Side-chain replacements in a minibinder against Rpo11

The target is Rpo11, a subunit of DNA-directed RNA polymerase from the TACK group of archaea. Its binding site runs along a long helix, where leucines lie among charged residues, and extends onto a second helix and neighbouring strands.

Target sequence: MEVELRKLARNEVVIRLAGEDHTLGNLIAKMALRHPNVKMAAYTIEHPLNGSPVIRIITDGRKDSIVVLREVLSEARSLSLQLLKVLESRVKALKVEGSNV

The starting binder, 92 residues long: SEEEEELEELEKGLKYLQRKLKKFIIAINIIAMAIIEELAEEAEEEDEEAEEEDEEAKAEEEEDKALMEEIVEDINEFQEEVEEEEEEEEEN

Folding the sequences together gives this model.
Amino acid sequence: MEVELRKLARNEVVIRLAGEDHTLGNLIAKMALRHPNVKMAAYTIEHPLNGSPVIRIITDGRKDSIVVLREVLSEARSLSLQLLKVLESRVKALKVEGSNV
Amino acid sequence: SEEEEELEELEKGLKYLQRKLKKFIIAINIIAMAIIEELAEEAEEEDEEAEEEDEEAKAEEEEDKALMEEIVEDINEFQEEVEEEEEEEEEN
């Protein structure tokens, strides 16, 4: 996966994800919409046949757009790690129940 | 028995979700590395124009370096875990 970041303005940043599918781009855009400084986040494909996913984020301009994006990804990482820990615990519990039966 | 089959189906589904989540965390970490590198480049350009140094700015740079190291470790760890899980499926 290759990442290109392009800051278009204080309130606008674009992320190109080369080599990734639509699921990641859509999920990142939805996570960005959760941030209070984000006004719009959209996921698009430049070209239907061979274009890379592009995520465009427009903020309210109260913070630099790159700083807002950093906060979005930090939150997404934290939540994903917490969820991963829960999933690992549930899988482990299933193995213990199987051993006891 | 139906109970054993239901547990096996649930376990397969949870492992699938777990693998997808690890791949998502890897992708988030790669993007975060690119952001930290971009912010570091911007700080260098600003320091050349501004002669005043700020102890808060230096502390933020040290925190970013420590975060970068943690992110790289997470990427390597999760990539190894995903590869091991895919190899186990092929052996079945």

All structures and changes in binding described here come from computation, not from experiment.

The binder's first helix lays a row of mostly hydrophobic side chains, from Leu10 to Leu39, along the site. Its second helix adds Phe78 and salt bridges to target Arg70 and Arg77. Each variant is made from the running best, initially the starting design, and compared with it. Residues belong to the binder unless marked as the target's.

Variant 1, Asp47→Leu, underperforms the starting design in silico. Asp47 sits in the first helix with no consistent target contact, and the leucine version cannot be placed reliably on the target. The contacts do not explain this loss.

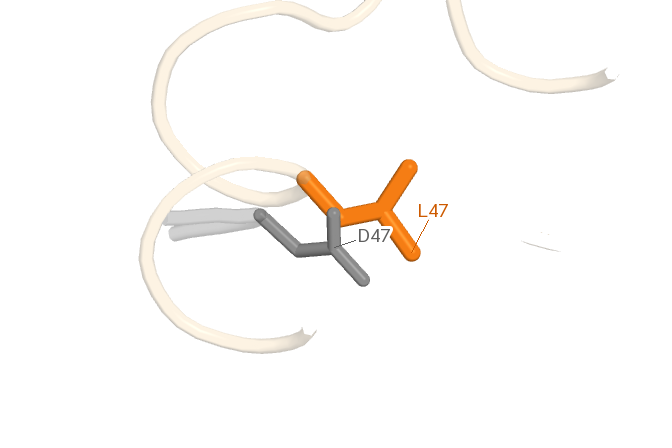
Asp47→Leu, with the old side chain gray and the new one orange; target residues, blue in the close-ups, are too distant to appear here. These views use one predicted model apiece and draw its polar contacts as dashes; some don't hold up in repeat predictions, and the text doesn't count them.

Variant 2 combines Lys15→Glu, Ile25→Val and Ile31→Tyr, and underperforms by a wide margin. Originally, Lys15 touches target Val91 near the like-charged Lys95, Ile25 rests on target Ser80, Leu81 and Leu84, and Ile31 fits among target Val3, Leu17 and Leu73. No dependable complex emerges. Tyrosine may be too large for that hydrophobic recess, and valine may leave a gap, but the effects cannot be separated.

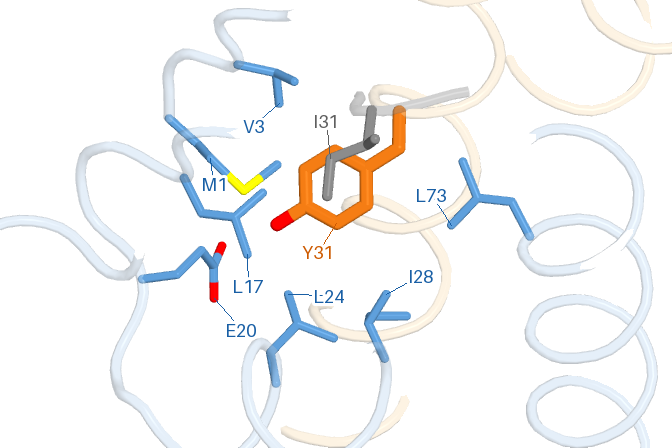
Ile31→Tyr among target residues including Val3, Leu17, Leu24 and Leu73.

With Phe78→Ile alone, variant 3 underperforms in silico. The phenylalanine reaches from the second helix to target Leu81 and Leu84, and without it the binder's placement becomes uncertain. Isoleucine is also hydrophobic, so the ring's reach or broad face probably matters.

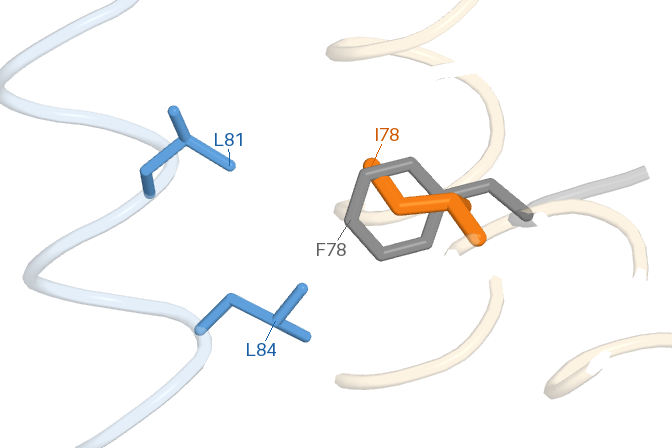
Phe78→Ile beside target Leu81 and Leu84.

Variant 4 carries Leu21→Ser, Phe24→Val and Ile28→Tyr, and greatly underperforms. In the running best, Leu21 meets target Ser80, Leu83 and Leu84, Phe24 covers target Leu27, and Ile28 lies against target Leu73, Ala76 and Arg77. Shrinking two central side chains while enlarging a third plausibly spoils the fit, though there is no trustworthy structure to confirm it.

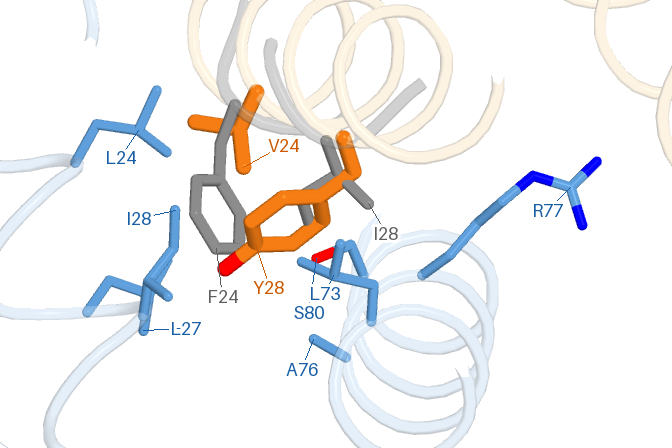
Ile28→Tyr and Phe24→Val near target Leu27, Leu73, Ala76 and Arg77.

Variant 5, Ala32→Leu, outperforms the starting design in silico by a large margin. Alanine only grazes target Leu73, whereas leucine packs against both Leu73 and Arg70 of the target. Leu39 also gains contact with that arginine. The longer side chain appears to fill unused space, helped by the fact that arginine's carbon stem offers a nonpolar surface despite its charged tip. This becomes the running best.

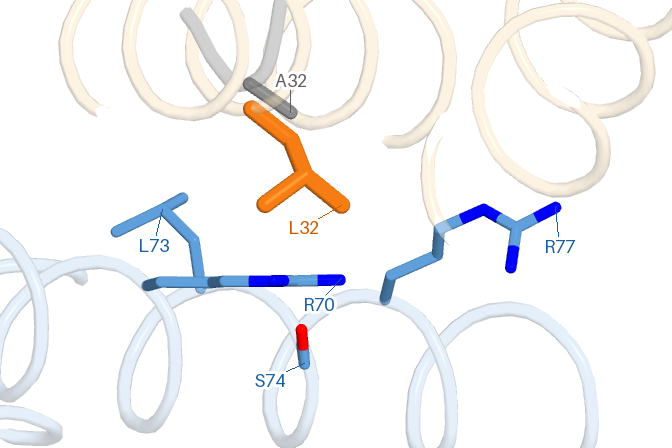
Ala32→Leu with target Arg70, Leu73, Ser74 and Arg77.

Gln18→Met leaves variant 6 about level with the running best. Glutamine contacts target Glu88, and methionine adds target Leu84, Leu87 and Val91. A wider spread of contacts thus need not improve predicted binding, and Gln18 stays.

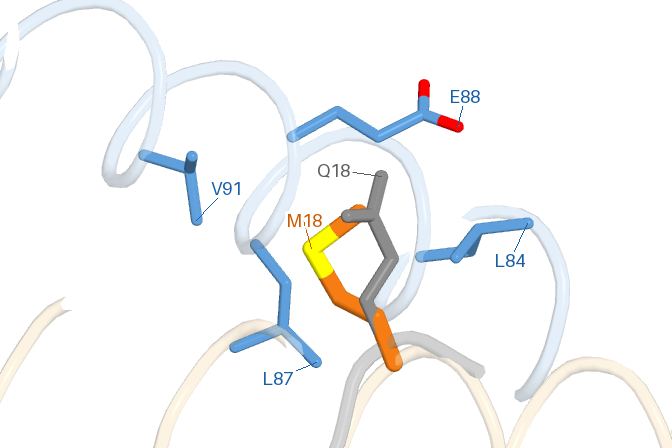
Gln18→Met facing target Leu84, Leu87, Glu88 and Val91.

Variant 7, with Leu10→Tyr, Leu21→Ala and Ile31→Gly, underperforms in silico. Tyr10 preserves the contact with target Leu94, but Ala21 retains only target Leu84, and Gly31 hardly reaches the recess that isoleucine occupied. Lost hydrophobic packing is a likely cause, perhaps compounded by glycine's tendency to loosen helices. A new salt bridge from Lys20 to target Asp21 does not make up the difference.

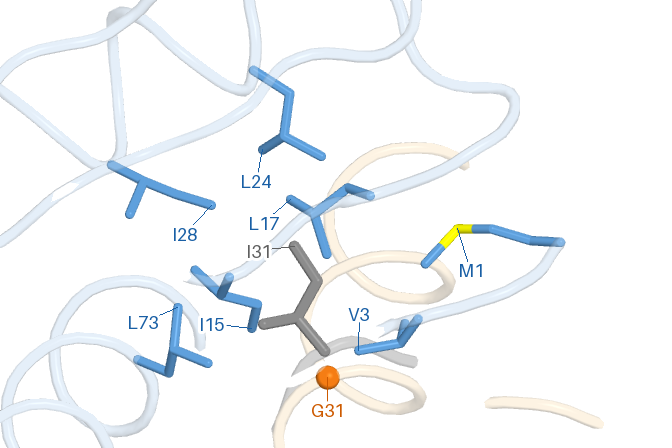
Ile31→Gly surrounded by target residues including Val3, Ile15, Leu17 and Leu73.

Together, Leu17→Arg, Ala34→Ile and Asp74→Glu make variant 8 outperform the running best in silico. Position 17 only brushes target Leu87, before and after. Ile34 keeps alanine's contact with target Val3 and adds target Leu5, which Ile35 gives up. Glu74 maintains the salt bridge to target Arg77 and also reaches target Leu81, while Asn29 loses its hydrogen bond to that arginine. Extra reach at positions 34 and 74 could explain the gain, but neither is tested alone. All three replacements are carried forward.

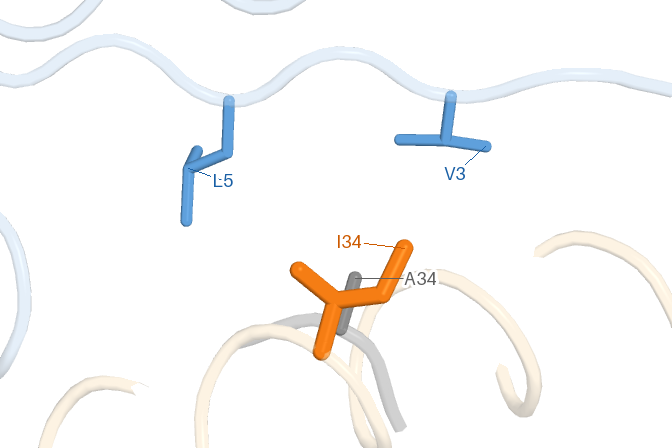
Ala34→Ile next to target Val3 and Leu5.

Variant 9, Leu21→Met, performs on a par with the new running best and is not kept. Methionine meets the same target residues as leucine, Ser80, Leu83 and Leu84, suggesting that a flexible hydrophobic chain of similar size can do the same job.

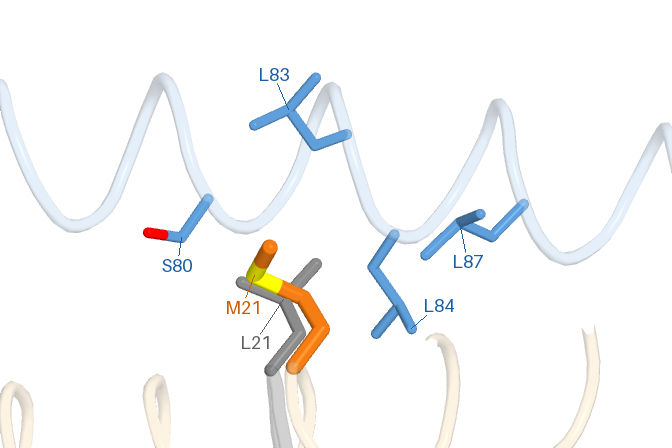
Leu21→Met with target Ser80, Leu83, Leu84 and Leu87.

Variant 10 introduces Leu10→Glu, Leu32→Lys and Glu74→Gln, and underperforms severely in silico. Charges replace the leucine on target Leu94 and the leucine that by now spans target Arg70, Leu73 and Arg77, while glutamine removes a charge that paired with target Arg77. The modelled arrangement is unreliable, but a lysine between two arginines, with one acidic partner gone, would be expected to meet repulsion.

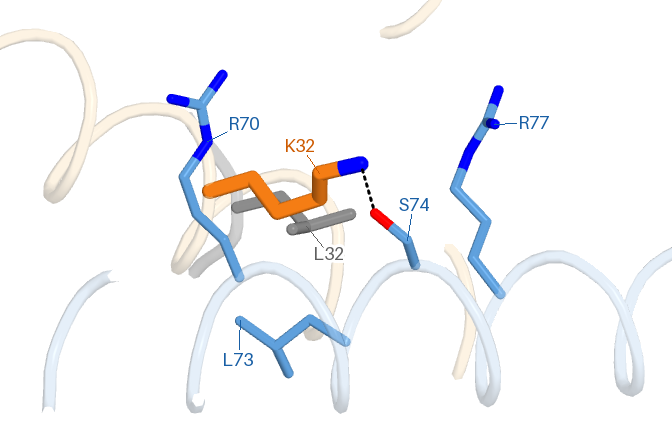
Leu32→Lys near target Arg70, Leu73, Ser74 and Arg77.

Ala27→Glu, Ile28→Gln and Glu74→Tyr give variant 11, which also underperforms heavily. Ala27 had nestled against target Met1 and Leu24, Ile28 against the long target helix, and Glu74 against target Arg77 and Leu81. No convincing binding mode is found. Burying polar groups and forfeiting a salt bridge may both contribute.

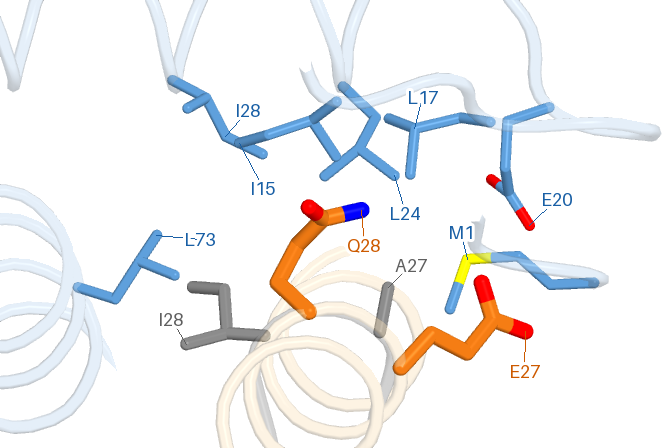
Ile28→Gln and Ala27→Glu, overlaid on the earlier design's pose, with target residues including Met1, Glu20, Leu24 and Leu73.

Variant 12, Ala27→Gly, roughly matches the running best in silico. Glycine makes only glancing contact with target Met1 and Leu24, so the packing of alanine's methyl group seems to contribute little. Ala27 is retained.

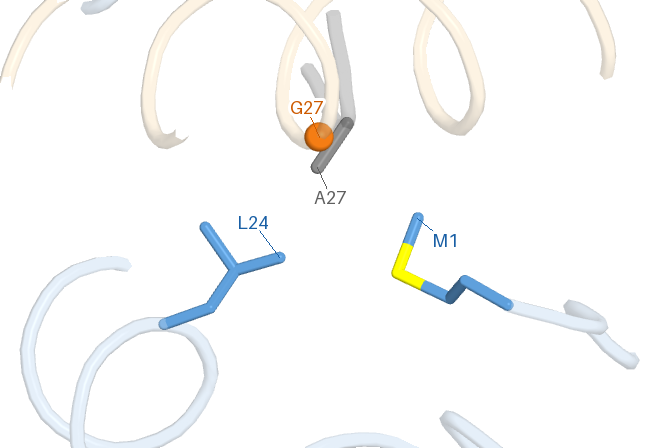
Ala27→Gly beside target Met1 and Leu24.

Variant 13 joins Arg17→Lys, Leu21→Tyr and Lys22→Arg, and underperforms. Lys17 settles onto target Leu87, and Arg22 keeps the contact with target Leu84. Tyr21 still touches target Ser80 and Leu83 but trades target Leu84 for Leu87. Farther along, Ala27, Ile34 and Leu39 all lose packing, so the bulky ring may nudge the helix out of position, although its role is not isolated.

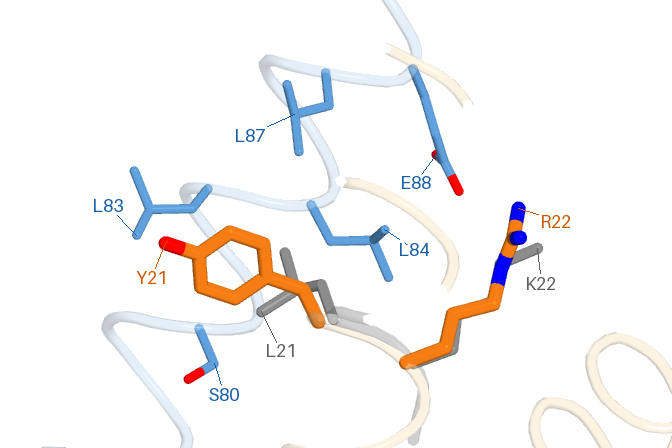
Leu21→Tyr and Lys22→Arg with target Ser80, Leu83, Leu84, Leu87 and Glu88.

Ile34→Lys, Leu67→Val and Glu70→Met bring no clear change in variant 14, which is set aside. Lys34 touches target Val3 and Leu5 as isoleucine did, presumably through its carbon chain, and position 67 remains peripheral. Met70 gives up a salt bridge to target Arg77, while Ile35 and Ile36 gain packing. That bridge is either dispensable or offset by the other changes.

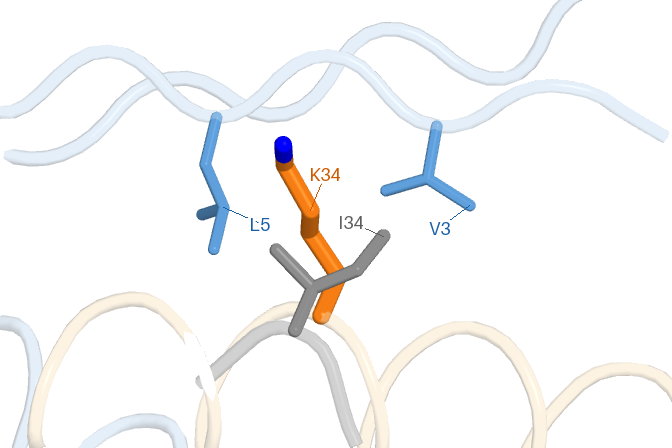
Ile34→Lys alongside target Val3 and Leu5.

Variant 15, carrying Arg17→Val, Leu21→Gln and Leu39→Phe, comes out about even in silico and is not adopted. Gln21 holds on to target Leu83 alone, but Val17 now rests on target Leu87. Phe39 keeps target Ile66 and exchanges target Arg70 for Leu5. Gains in one place may be balancing losses in another.

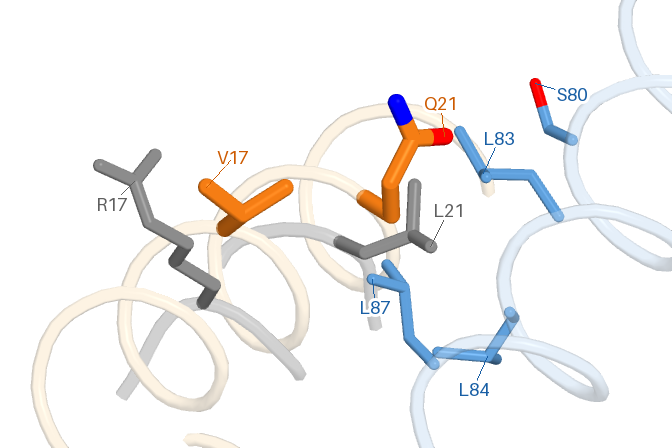
Leu21→Gln and Arg17→Val near target Ser80, Leu83, Leu84 and Leu87.

With Glu42→Asp, variant 16 neither outperforms nor underperforms the running best. Glu42 forms a salt bridge with target Lys7 but also lies near the negatively charged target Asp64. The shorter aspartate engages neither, so an attraction and a repulsion may disappear together. Glu42 stays.

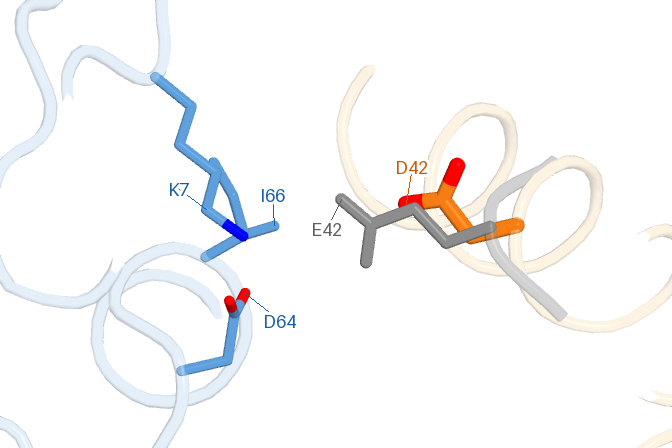
Glu42→Asp with target Lys7, Asp64 and Ile66.

Variant 17 combines Leu14→Phe, Ile25→Val and Leu32→Lys, and strongly underperforms in silico. Phe14 adds target Leu87 to the existing contacts with target Arg90, Val91 and Leu94. However, Val25 keeps only target Leu81, and Lys32 keeps target Leu73 while losing both arginines. Val25 and Lys32 each appeared in an earlier variant that fared very poorly, which casts suspicion on both without singling out either.

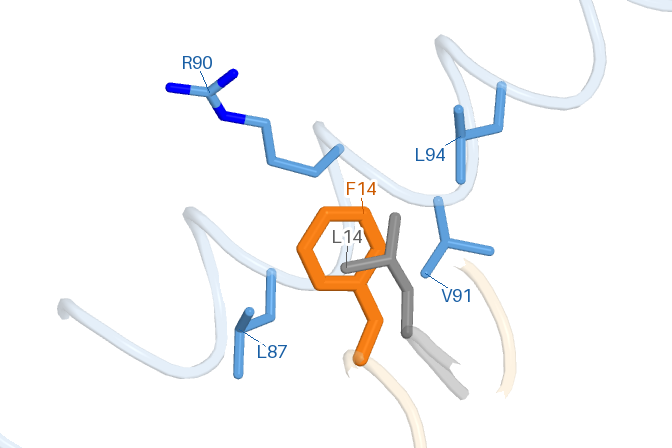
Leu14→Phe facing target Leu87, Arg90, Val91 and Leu94.

Leu7→Ala, Leu21→Met and Asn29→Ser cause variant 18 to underperform by a wide margin. Ala7 loses faint contacts with target Leu94 and Gly98, Met21 keeps leucine's partners, and position 29 still only skims target Arg77. These small shifts do not account for the drop. Because Met21 was neutral alone, the other two replacements, or the combination, are the likelier cause.

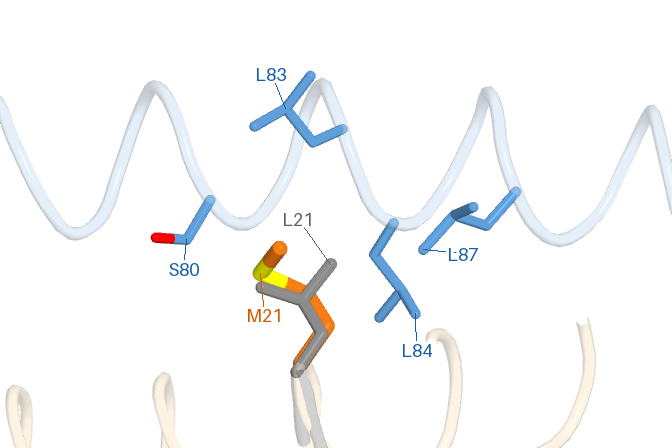
Leu21→Met in variant 18, beside target Ser80, Leu83, Leu84 and Leu87.

Variant 19, Ile71→Leu, outperforms the running best in silico and is kept. From the second helix, isoleucine scarcely reaches target Arg77, while leucine packs against it. Elsewhere, Glu38 gains contact with target Leu5, and Gln18 loses target Leu87 and Glu88. Leucine is the same size as isoleucine but branches farther from the backbone, which probably suits both this contact and the helix.

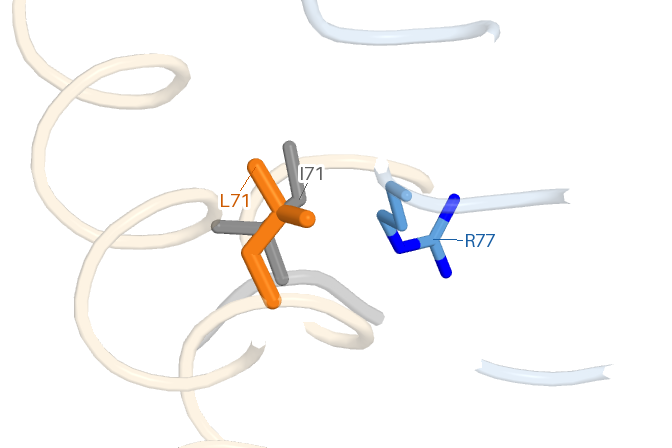
Ile71→Leu next to target Arg77.

Variant 19 is the best design overall. It carries Leu17→Arg, Ala32→Leu, Ala34→Ile, Ile71→Leu and Asp74→Glu, far outperforms the starting design in silico, and has a confidently predicted interface.

Its sequence: SEEEEELEELEKGLKYRQRKLKKFIIAINIILMIIIEELAEEAEEEDEEAEEEDEEAKAEEEEDKALMEELVEEINEFQEEVEEEEEEEEEN

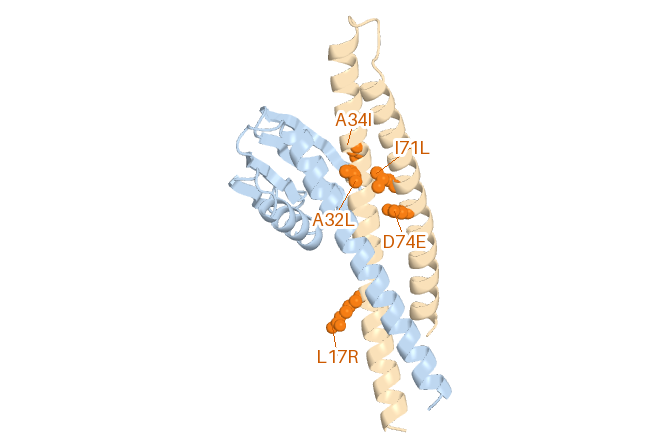
The whole final complex, with the target pale blue, the binder pale orange and the side chains that differ from the start as orange spheres.

For this target, the predictions favor a continuous hydrophobic face on the binder's first helix. Leu10, Leu14, Leu21, Ile25, Ile28, Leu32, Ile35 and Leu39 follow the long target helix, Phe24 meets the adjacent one, and Ile31 and Ile34 reach the strands. The clearest gains come from leucines at positions 32 and 71, packed around target Arg70, Leu73 and Arg77. On the second helix, Asp64, Glu70 and Glu74 pair with those arginines, though Glu70 may be replaceable, and phenylalanine is preferred to isoleucine at position 78.

The predictions tolerate methionine at 18 or 21, glycine at 27 and aspartate at 42, without rewarding them. They disfavor leucine at 47, even though that position has no steady target contact. On the less certain evidence of combined replacements, they also argue against lysine at 32, valine at 25, tyrosine or glutamine at 28, and either very small side chains or tyrosine at 21 and 31. At these central positions, predicted binding is best served by medium-sized aliphatic side chains that fill the available space.